Q: The target is a NIPSNAP domain-containing protein from Alphaproteobacteria.

Target sequence: MIYELRQYIPMPGKAEALSRRFRDSTLALFHKLGFKVVDFWETTDGSGELWYLMEWPTEAAMKSAWDGFKTNPDWVATKKVTEADGPLVQNIQSYPLRRAAYFKP

Starting minibinder sequence: DNMSPAEQREQRAINARQIVFMLGQARDGLRKTKDPKKKKLFRRIIAKLEKIQRRNARMRPSLAKKQLHKLLYELNDVRDNSN

Folding the sequences together gives this model.
């Protein structure tokens, strides 16, 4: 089992629109597809960055899931509508992670 | 294109920062990938960004913005960067 930490940097002026898309569409689609979102955060500095942590069975499952998400008809339709006036996201960074063996929560 | 001169100056500054950011991402992608097809795509994106960068002061900022949006979609697709 692995984790994936994701950082989303919005396009200038698009932070609220990006947040609304996650709230109204993307998180529900993640749930429908069986993606396990562990937690979802905003930064405290007002930048509009969104961060979230996911769990995956394996790195191969993670890759397959994102490949399927990219072409999912509901996602494709949502992205087209919400990005009619340009992209919402400037950058996404993904950090696949494993719990360090010495750390006991 | 309804931008005032002040709005045009501001958009040109935004565009300039966006170009620098995207060049960084494209050059990093070029350095990291082993796929020759991706290398060619990154080089093409870099060349287009450098052209816009050279022309930014003389381009209509709304046109440059539109071109940068198209290139951002291409860059994120080559980087396999999904939402």
């Amino acid at each position: 089992m692995i984790y994936e930490l994701r950082q989303y940097i919005p396009m200038p002026g698009k932070a609220e629109a990006l947040s609304r898309r996650f709230r109204d569409s993307t998180l529900a689609l993640f749930h429908k597809l069986g993606f396990k979102v562990v937690d979802f955060w905003e930064t405290t500095d007002g930048s509009g960055e969104l961060w979230y942590l996911m769990e995956w069975p394996t790195e191969a499952a993670m890759k397959s899931a994102w490949d399927g998400f990219k072409t999912n008809p509901d996602w494709v339709a949502t992205k087209k509508v919400t990005e009619a006036d340009g992209p919402l996201v400037q950058n996404i960074q993904s950090y696949p992670l494993r719990r360090a063996a010495y750390f006991k929560p | 294109d309804n931008m005032s001169p002040a709005e045009q100056r501001e958009q040109r500054a935004i565009n300039a920062r966006q170009i620098v950011f995207m060049l960084g991402q494209a050059r990093d992608g070029l350095r990291k990938t082993k796929d020759p097809k991706k290398k060619k795509l990154f080089r093409r994106i870099i060349a287009k960004l450098e052209k816009i960068q050279r022309r930014n002061a003389r381009m209509r900022p709304s046109l440059a913005k539109k071109q940068l949006h198209k290139l951002l979609y291409e860059l994120n697709d080559v980087r396999d960067n999904s939402n």

A: The structures and binding effects described here, however plausible, are computed predictions and not measurements.

Q: Does phenylalanine in place of the binder's Tyr73 cost us anything in binding?

A: Yes, predicted binding falls sharply. On helix 3, Tyr73 lies against the target's Glu83 and Pro87 and hydrogen-bonds to Glu83. Phenylalanine keeps the packing but lacks the hydroxyl, suggesting that the bond matters. The start remains the working design.

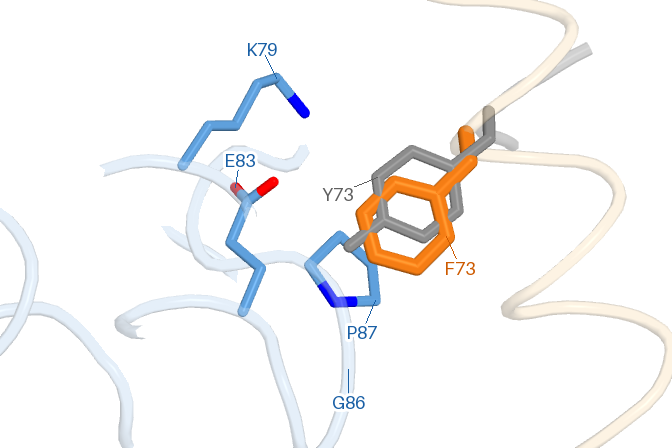
Phenylalanine (orange) in place of binder Tyr73 (gray), with target residues including Glu83 and Pro87 in blue. These views use one predicted model apiece and draw its polar contacts as dashes; the text goes by what most predictions agree on, which may be fewer bonds.

Q: What is the expected affinity change with arginine in place of Tyr73 and glutamine in place of Asn81?

A: A large decrease. Tyr73 normally bonds to target Glu83, and Asn81, in the binder's tail, to the backbone of target Ile92. This design cannot be placed reliably on the target, so its contacts are unknown and neither edit can be blamed alone.

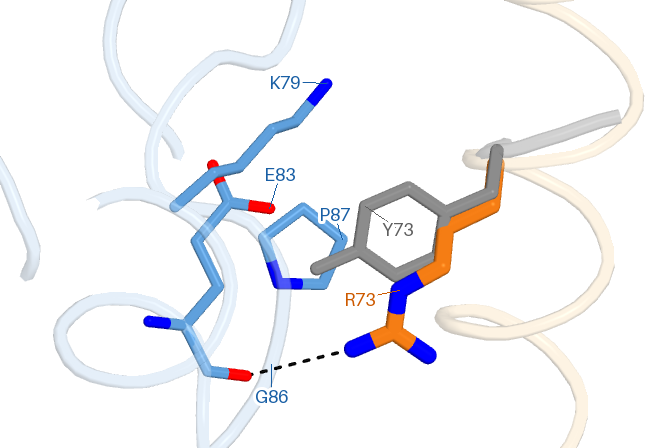
Arginine in place of binder Tyr73, with target Glu83 and Pro87.

Q: What does phenylalanine in place of Asn83 do to binding?

A: It strengthens predicted binding. Asparagine at the binder's tip only grazes the target, whereas phenylalanine settles against the target's Tyr8, Trp66, Phe69 and Trp75. Burying a ring in this aromatic cluster probably explains the gain. Phe83 joins the working design.

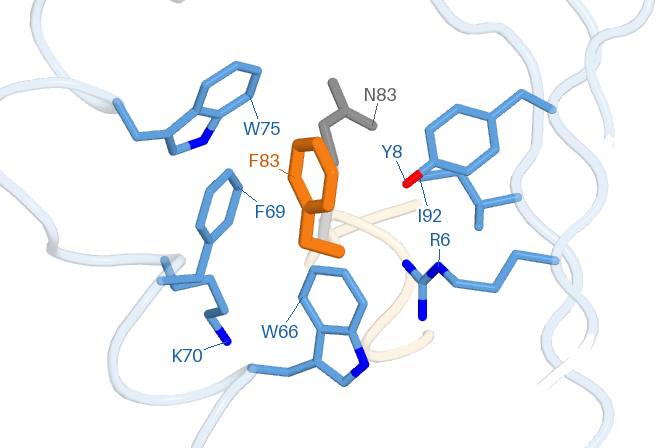
Phenylalanine in place of binder Asn83, with target Tyr8, Trp66, Phe69 and Trp75.

Q: Does serine in place of Phe21 cost us any binding?

A: Yes, modelled binding drops, so Phe21 stays. Its ring, on helix 1, covers Gln90 and Asn91 of a target strand, while serine hardly reaches Gln90. Binder Gln25 and Arg79 gain hydrogen bonds to that strand's backbone, apparently too little compensation in this design.

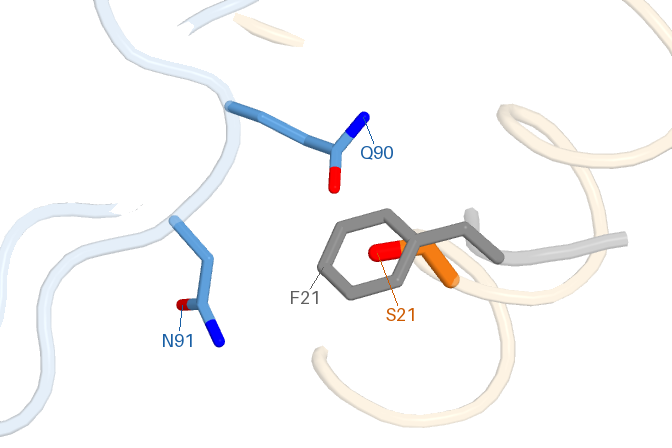
Serine in place of binder Phe21, with target Gln90 and Asn91.

Q: What affinity change is expected for leucine in place of Phe83?

A: A decrease. Leucine touches the same target residues, Tyr8, Trp66, Phe69 and Trp75, so the contacts alone do not explain it. Its shorter, branched shape may fit them less well.

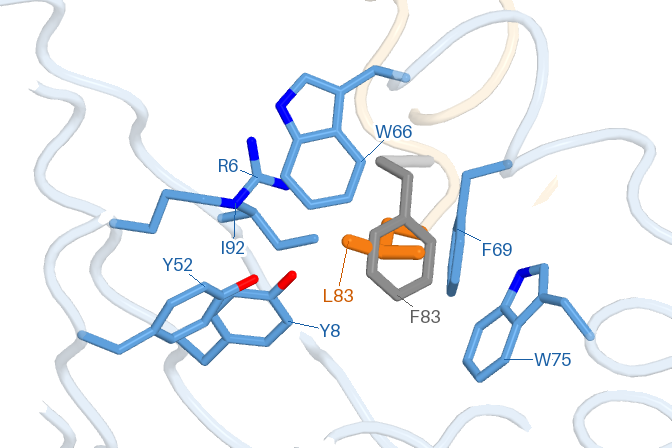
Leucine in place of binder Phe83, with target Tyr8, Trp66, Phe69 and Trp75.

Q: What do tryptophan in place of Ile14 and tyrosine in place of Phe83 do to binding?

A: They greatly weaken predicted binding. On helix 1, Trp14 keeps isoleucine's contact with target Pro12 and adds Met11. Tyr83 stays against target Trp66 and Phe69, trades Tyr8 and Trp75 for Lys70, and bonds through its backbone to Arg6. Either the added bulk or the hydroxyl could be responsible, and neither edit is kept.

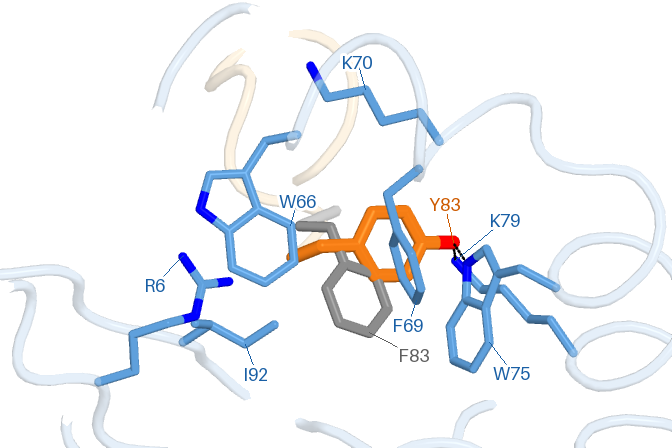
Tyrosine in place of binder Phe83, with target Arg6, Trp66, Phe69 and Lys70.

Q: Is there a binding cost to asparagine in place of Phe21?

A: Yes, binding is predicted to weaken. Asparagine touches target Gln90 but loses the ring's contact with Asn91, which binder Gln25 picks up. Binder Phe83 also leaves target Tyr8. As with serine, a small polar residue alone seems unable to replace the ring.

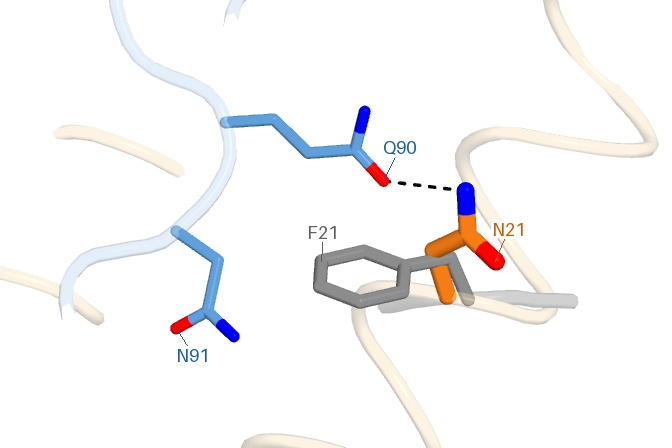
Asparagine in place of binder Phe21, with target Gln90 and Asn91.

Q: What is the expected affinity change with lysine in place of His69 and glutamine in place of Ser82?

A: A large decrease. In the working design, His69 on helix 3 rests on the target's loop at Gly86 and Pro87, while Ser82 in the tail only brushes target Lys79 and Ile92. The edited binder has no dependable modelled position, leaving the cause unresolved.

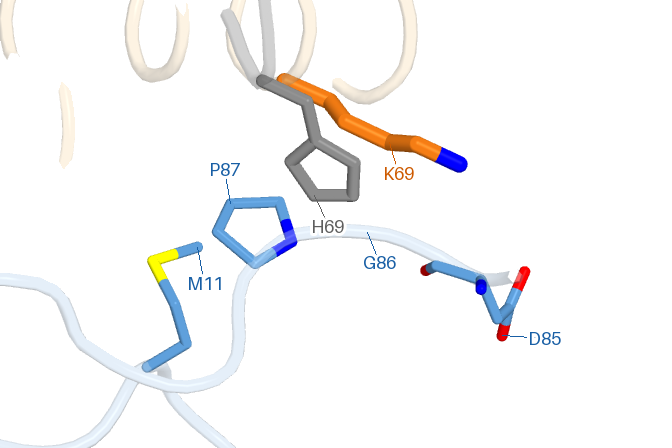
Lysine in place of binder His69, with target Gly86 and Pro87.

Q: What does leucine in place of Gln18 do to binding?

A: It improves predicted binding. This helix 1 position still lies against target Met11 and Gln90, though its hydrogen bond to Gln90 goes. A nonpolar side chain plausibly suits the methionine better. The backbone of the binder's tail also gains bonds to target Lys79 and Arg6. The working design now carries Leu18 and Phe83.

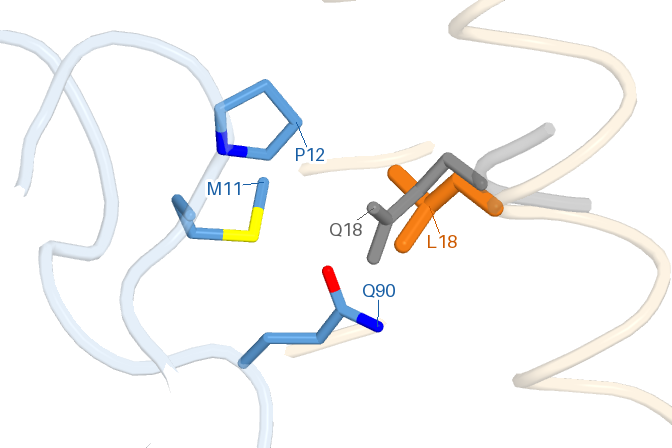
Leucine in place of binder Gln18, with target Met11, Pro12 and Gln90.

Q: Does asparagine in place of Phe83 cost us anything now?

A: Yes, restoring the starting residue lowers predicted binding. It touches target Trp66 and Phe69 but loses the Lys70 contact and the backbone bond to Arg6, perhaps for lack of reach. Binder Asn76 also loses its bond to the backbone of target Gln90.

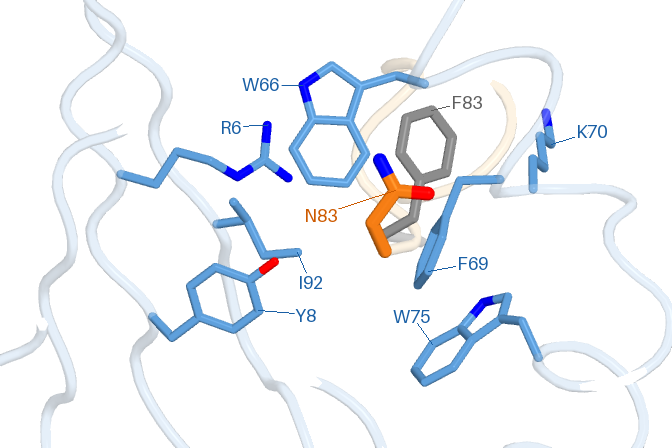
Asparagine in place of binder Phe83, with target Arg6, Trp66, Phe69 and Lys70.

Q: How is affinity expected to change with aspartate in place of Arg79?

A: It decreases. Arg79 reaches from helix 3 to hydrogen-bond with target Asn91, whereas aspartate makes no lasting contact, probably because it is too short. The bond from binder Asn76 to the target's backbone disappears here too.

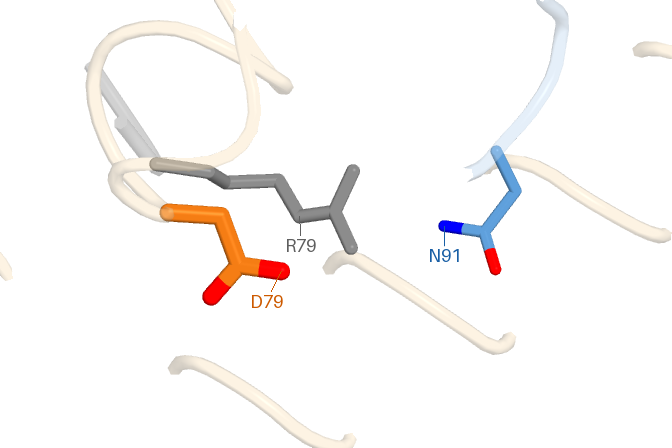
Aspartate in place of binder Arg79, with target Asn91.

Q: What do leucine in place of Ile14 and leucine in place of Phe21 do to binding?

A: They weaken modelled binding substantially. Position 14 still touches target Pro12, while position 21 keeps target Gln90 but loses Asn91. Despite some new contacts elsewhere, binder Leu18 and Asn76 let go of target Gln90, and Tyr73 no longer packs against target Glu83. The interface may shift, but neither edit can be singled out.

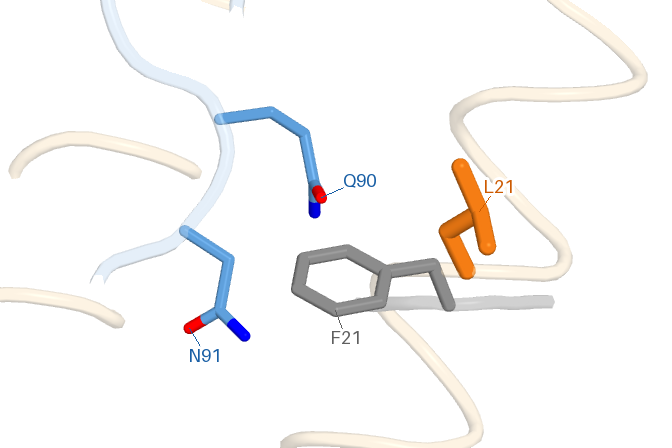
Leucine in place of binder Phe21, with target Gln90 and Asn91.

Q: Does tryptophan in place of Phe83 cost us any binding?

A: No cost; predicted binding holds. The larger ring keeps target Trp66, Phe69 and Lys70 and adds packing against Arg6 and Trp75, while the backbone bond to Arg6 is lost. These changes may cancel, and the working design keeps Phe83.

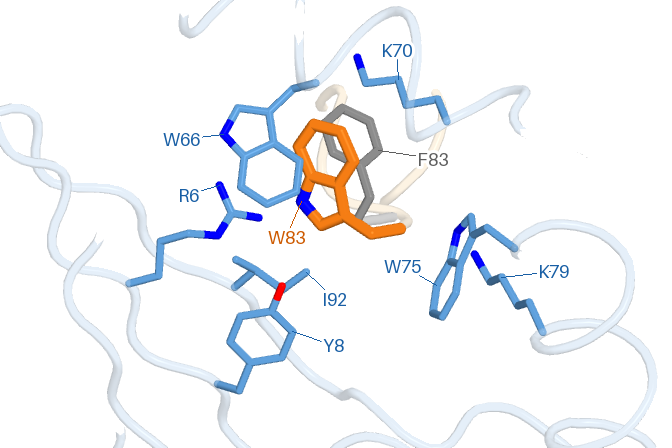
Tryptophan in place of binder Phe83, with target Arg6, Trp66, Lys70 and Trp75.

Q: What is the expected affinity change for methionine in place of Tyr73?

A: A decrease. Here tyrosine touches target Glu83, Gly86 and Pro87, hydrogen-bonding to Glu83 and the Gly86 backbone. Methionine retains only Pro87. Together with the phenylalanine result, this suggests that nonpolar packing cannot substitute for the hydroxyl.

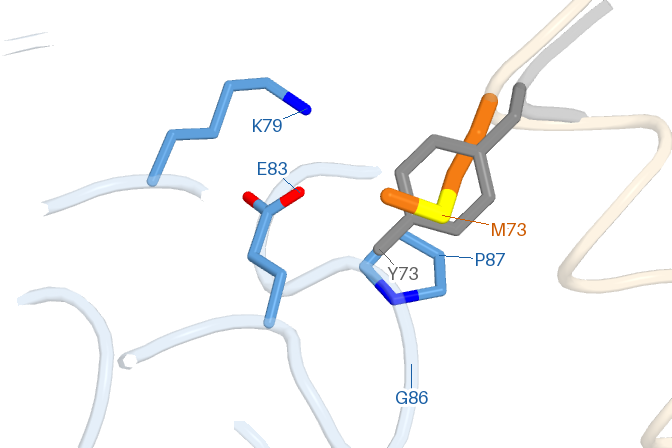
Methionine in place of binder Tyr73, with target Glu83, Gly86 and Pro87.

Q: What do serine in place of Phe21 and glutamine in place of Asn76 do to binding?

A: They strengthen predicted binding, and both enter the working design. Ser21 exchanges ring packing for a hydrogen bond to target Gln90. On helix 3, position 76 moves its bond from the backbone of target Gln90 to that of Val89. Binder Gln25 and Arg79 gain bonds to the target's backbone at Gln90 and Ile92, as they do with serine alone. Since serine alone fares worse, Gln76 may complete a polar network, but it is never tested separately, and Leu18 is now present too.

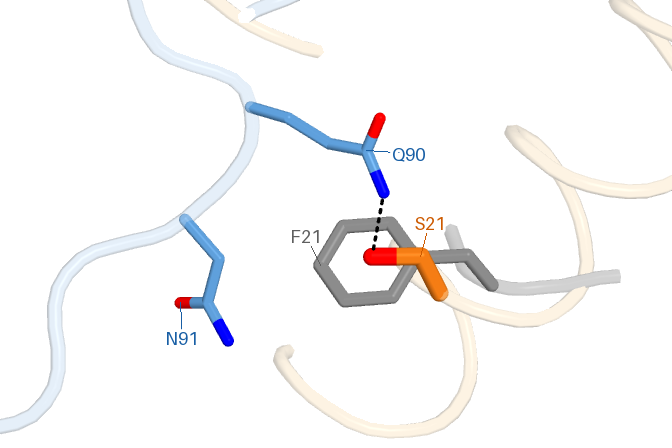
Serine in place of binder Phe21, with target Gln90 and Asn91.

Q: Do we give up any binding with glutamine in place of Phe83?

A: No, predicted binding is about the same, and Phe83 stays. Glutamine touches target Trp66 and Phe69 but loses Lys70 and the backbone bonds to Arg6 and Tyr8. The contacts do not explain why it is tolerated when asparagine is not; its extra length or the intervening edits may matter.

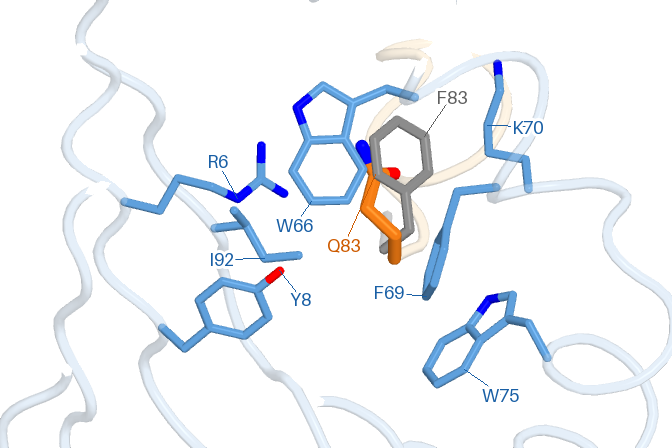
Glutamine in place of binder Phe83, with target Arg6, Tyr8, Trp66 and Phe69.

Q: Which design comes out best overall?

A: The one with leucine in place of Gln18, serine in place of Phe21, glutamine in place of Asn76 and phenylalanine in place of Asn83. Its interface is modelled with confidence, and it is predicted to bind far better than the start.

Its sequence: DNMSPAEQREQRAINARLIVSMLGQARDGLRKTKDPKKKKLFRRIIAKLEKIQRRNARMRPSLAKKQLHKLLYELQDVRDNSF

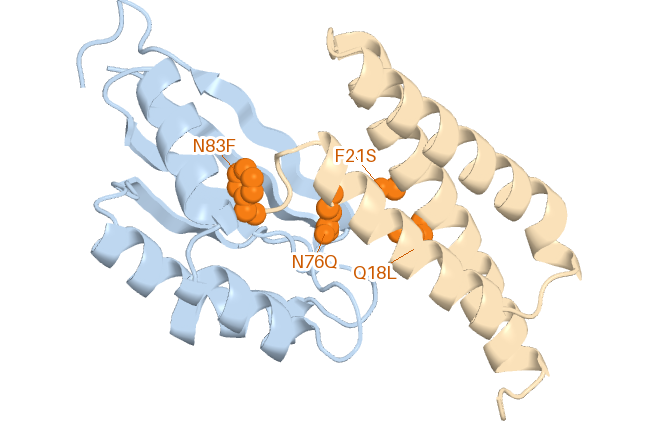
The final complex, with the target pale blue, the binder pale orange and side chains that differ from the start as orange spheres.

Q: What does this target want from a binder?

A: The predictions favor tyrosine at binder position 73, with its ring on target Pro87 and its hydroxyl bonded to Glu83. Around the target's Met11 and Pro12, the best design offers nonpolar Ile14, Leu18 and Leu72, while its His69 rests on target Pro87.

Along the target's Val89 to Ile92, they favor hydrogen bonds from binder Ser21, Gln25, Gln76 and Arg79, largely to the backbone. At binder position 83, phenylalanine or tryptophan suits the target's Trp66 and Phe69, although glutamine's result shows that a ring is not always needed.

They argue against replacing binder Tyr73, putting aspartate at 79, using leucine or asparagine at 83, or shrinking Phe21 as a lone edit.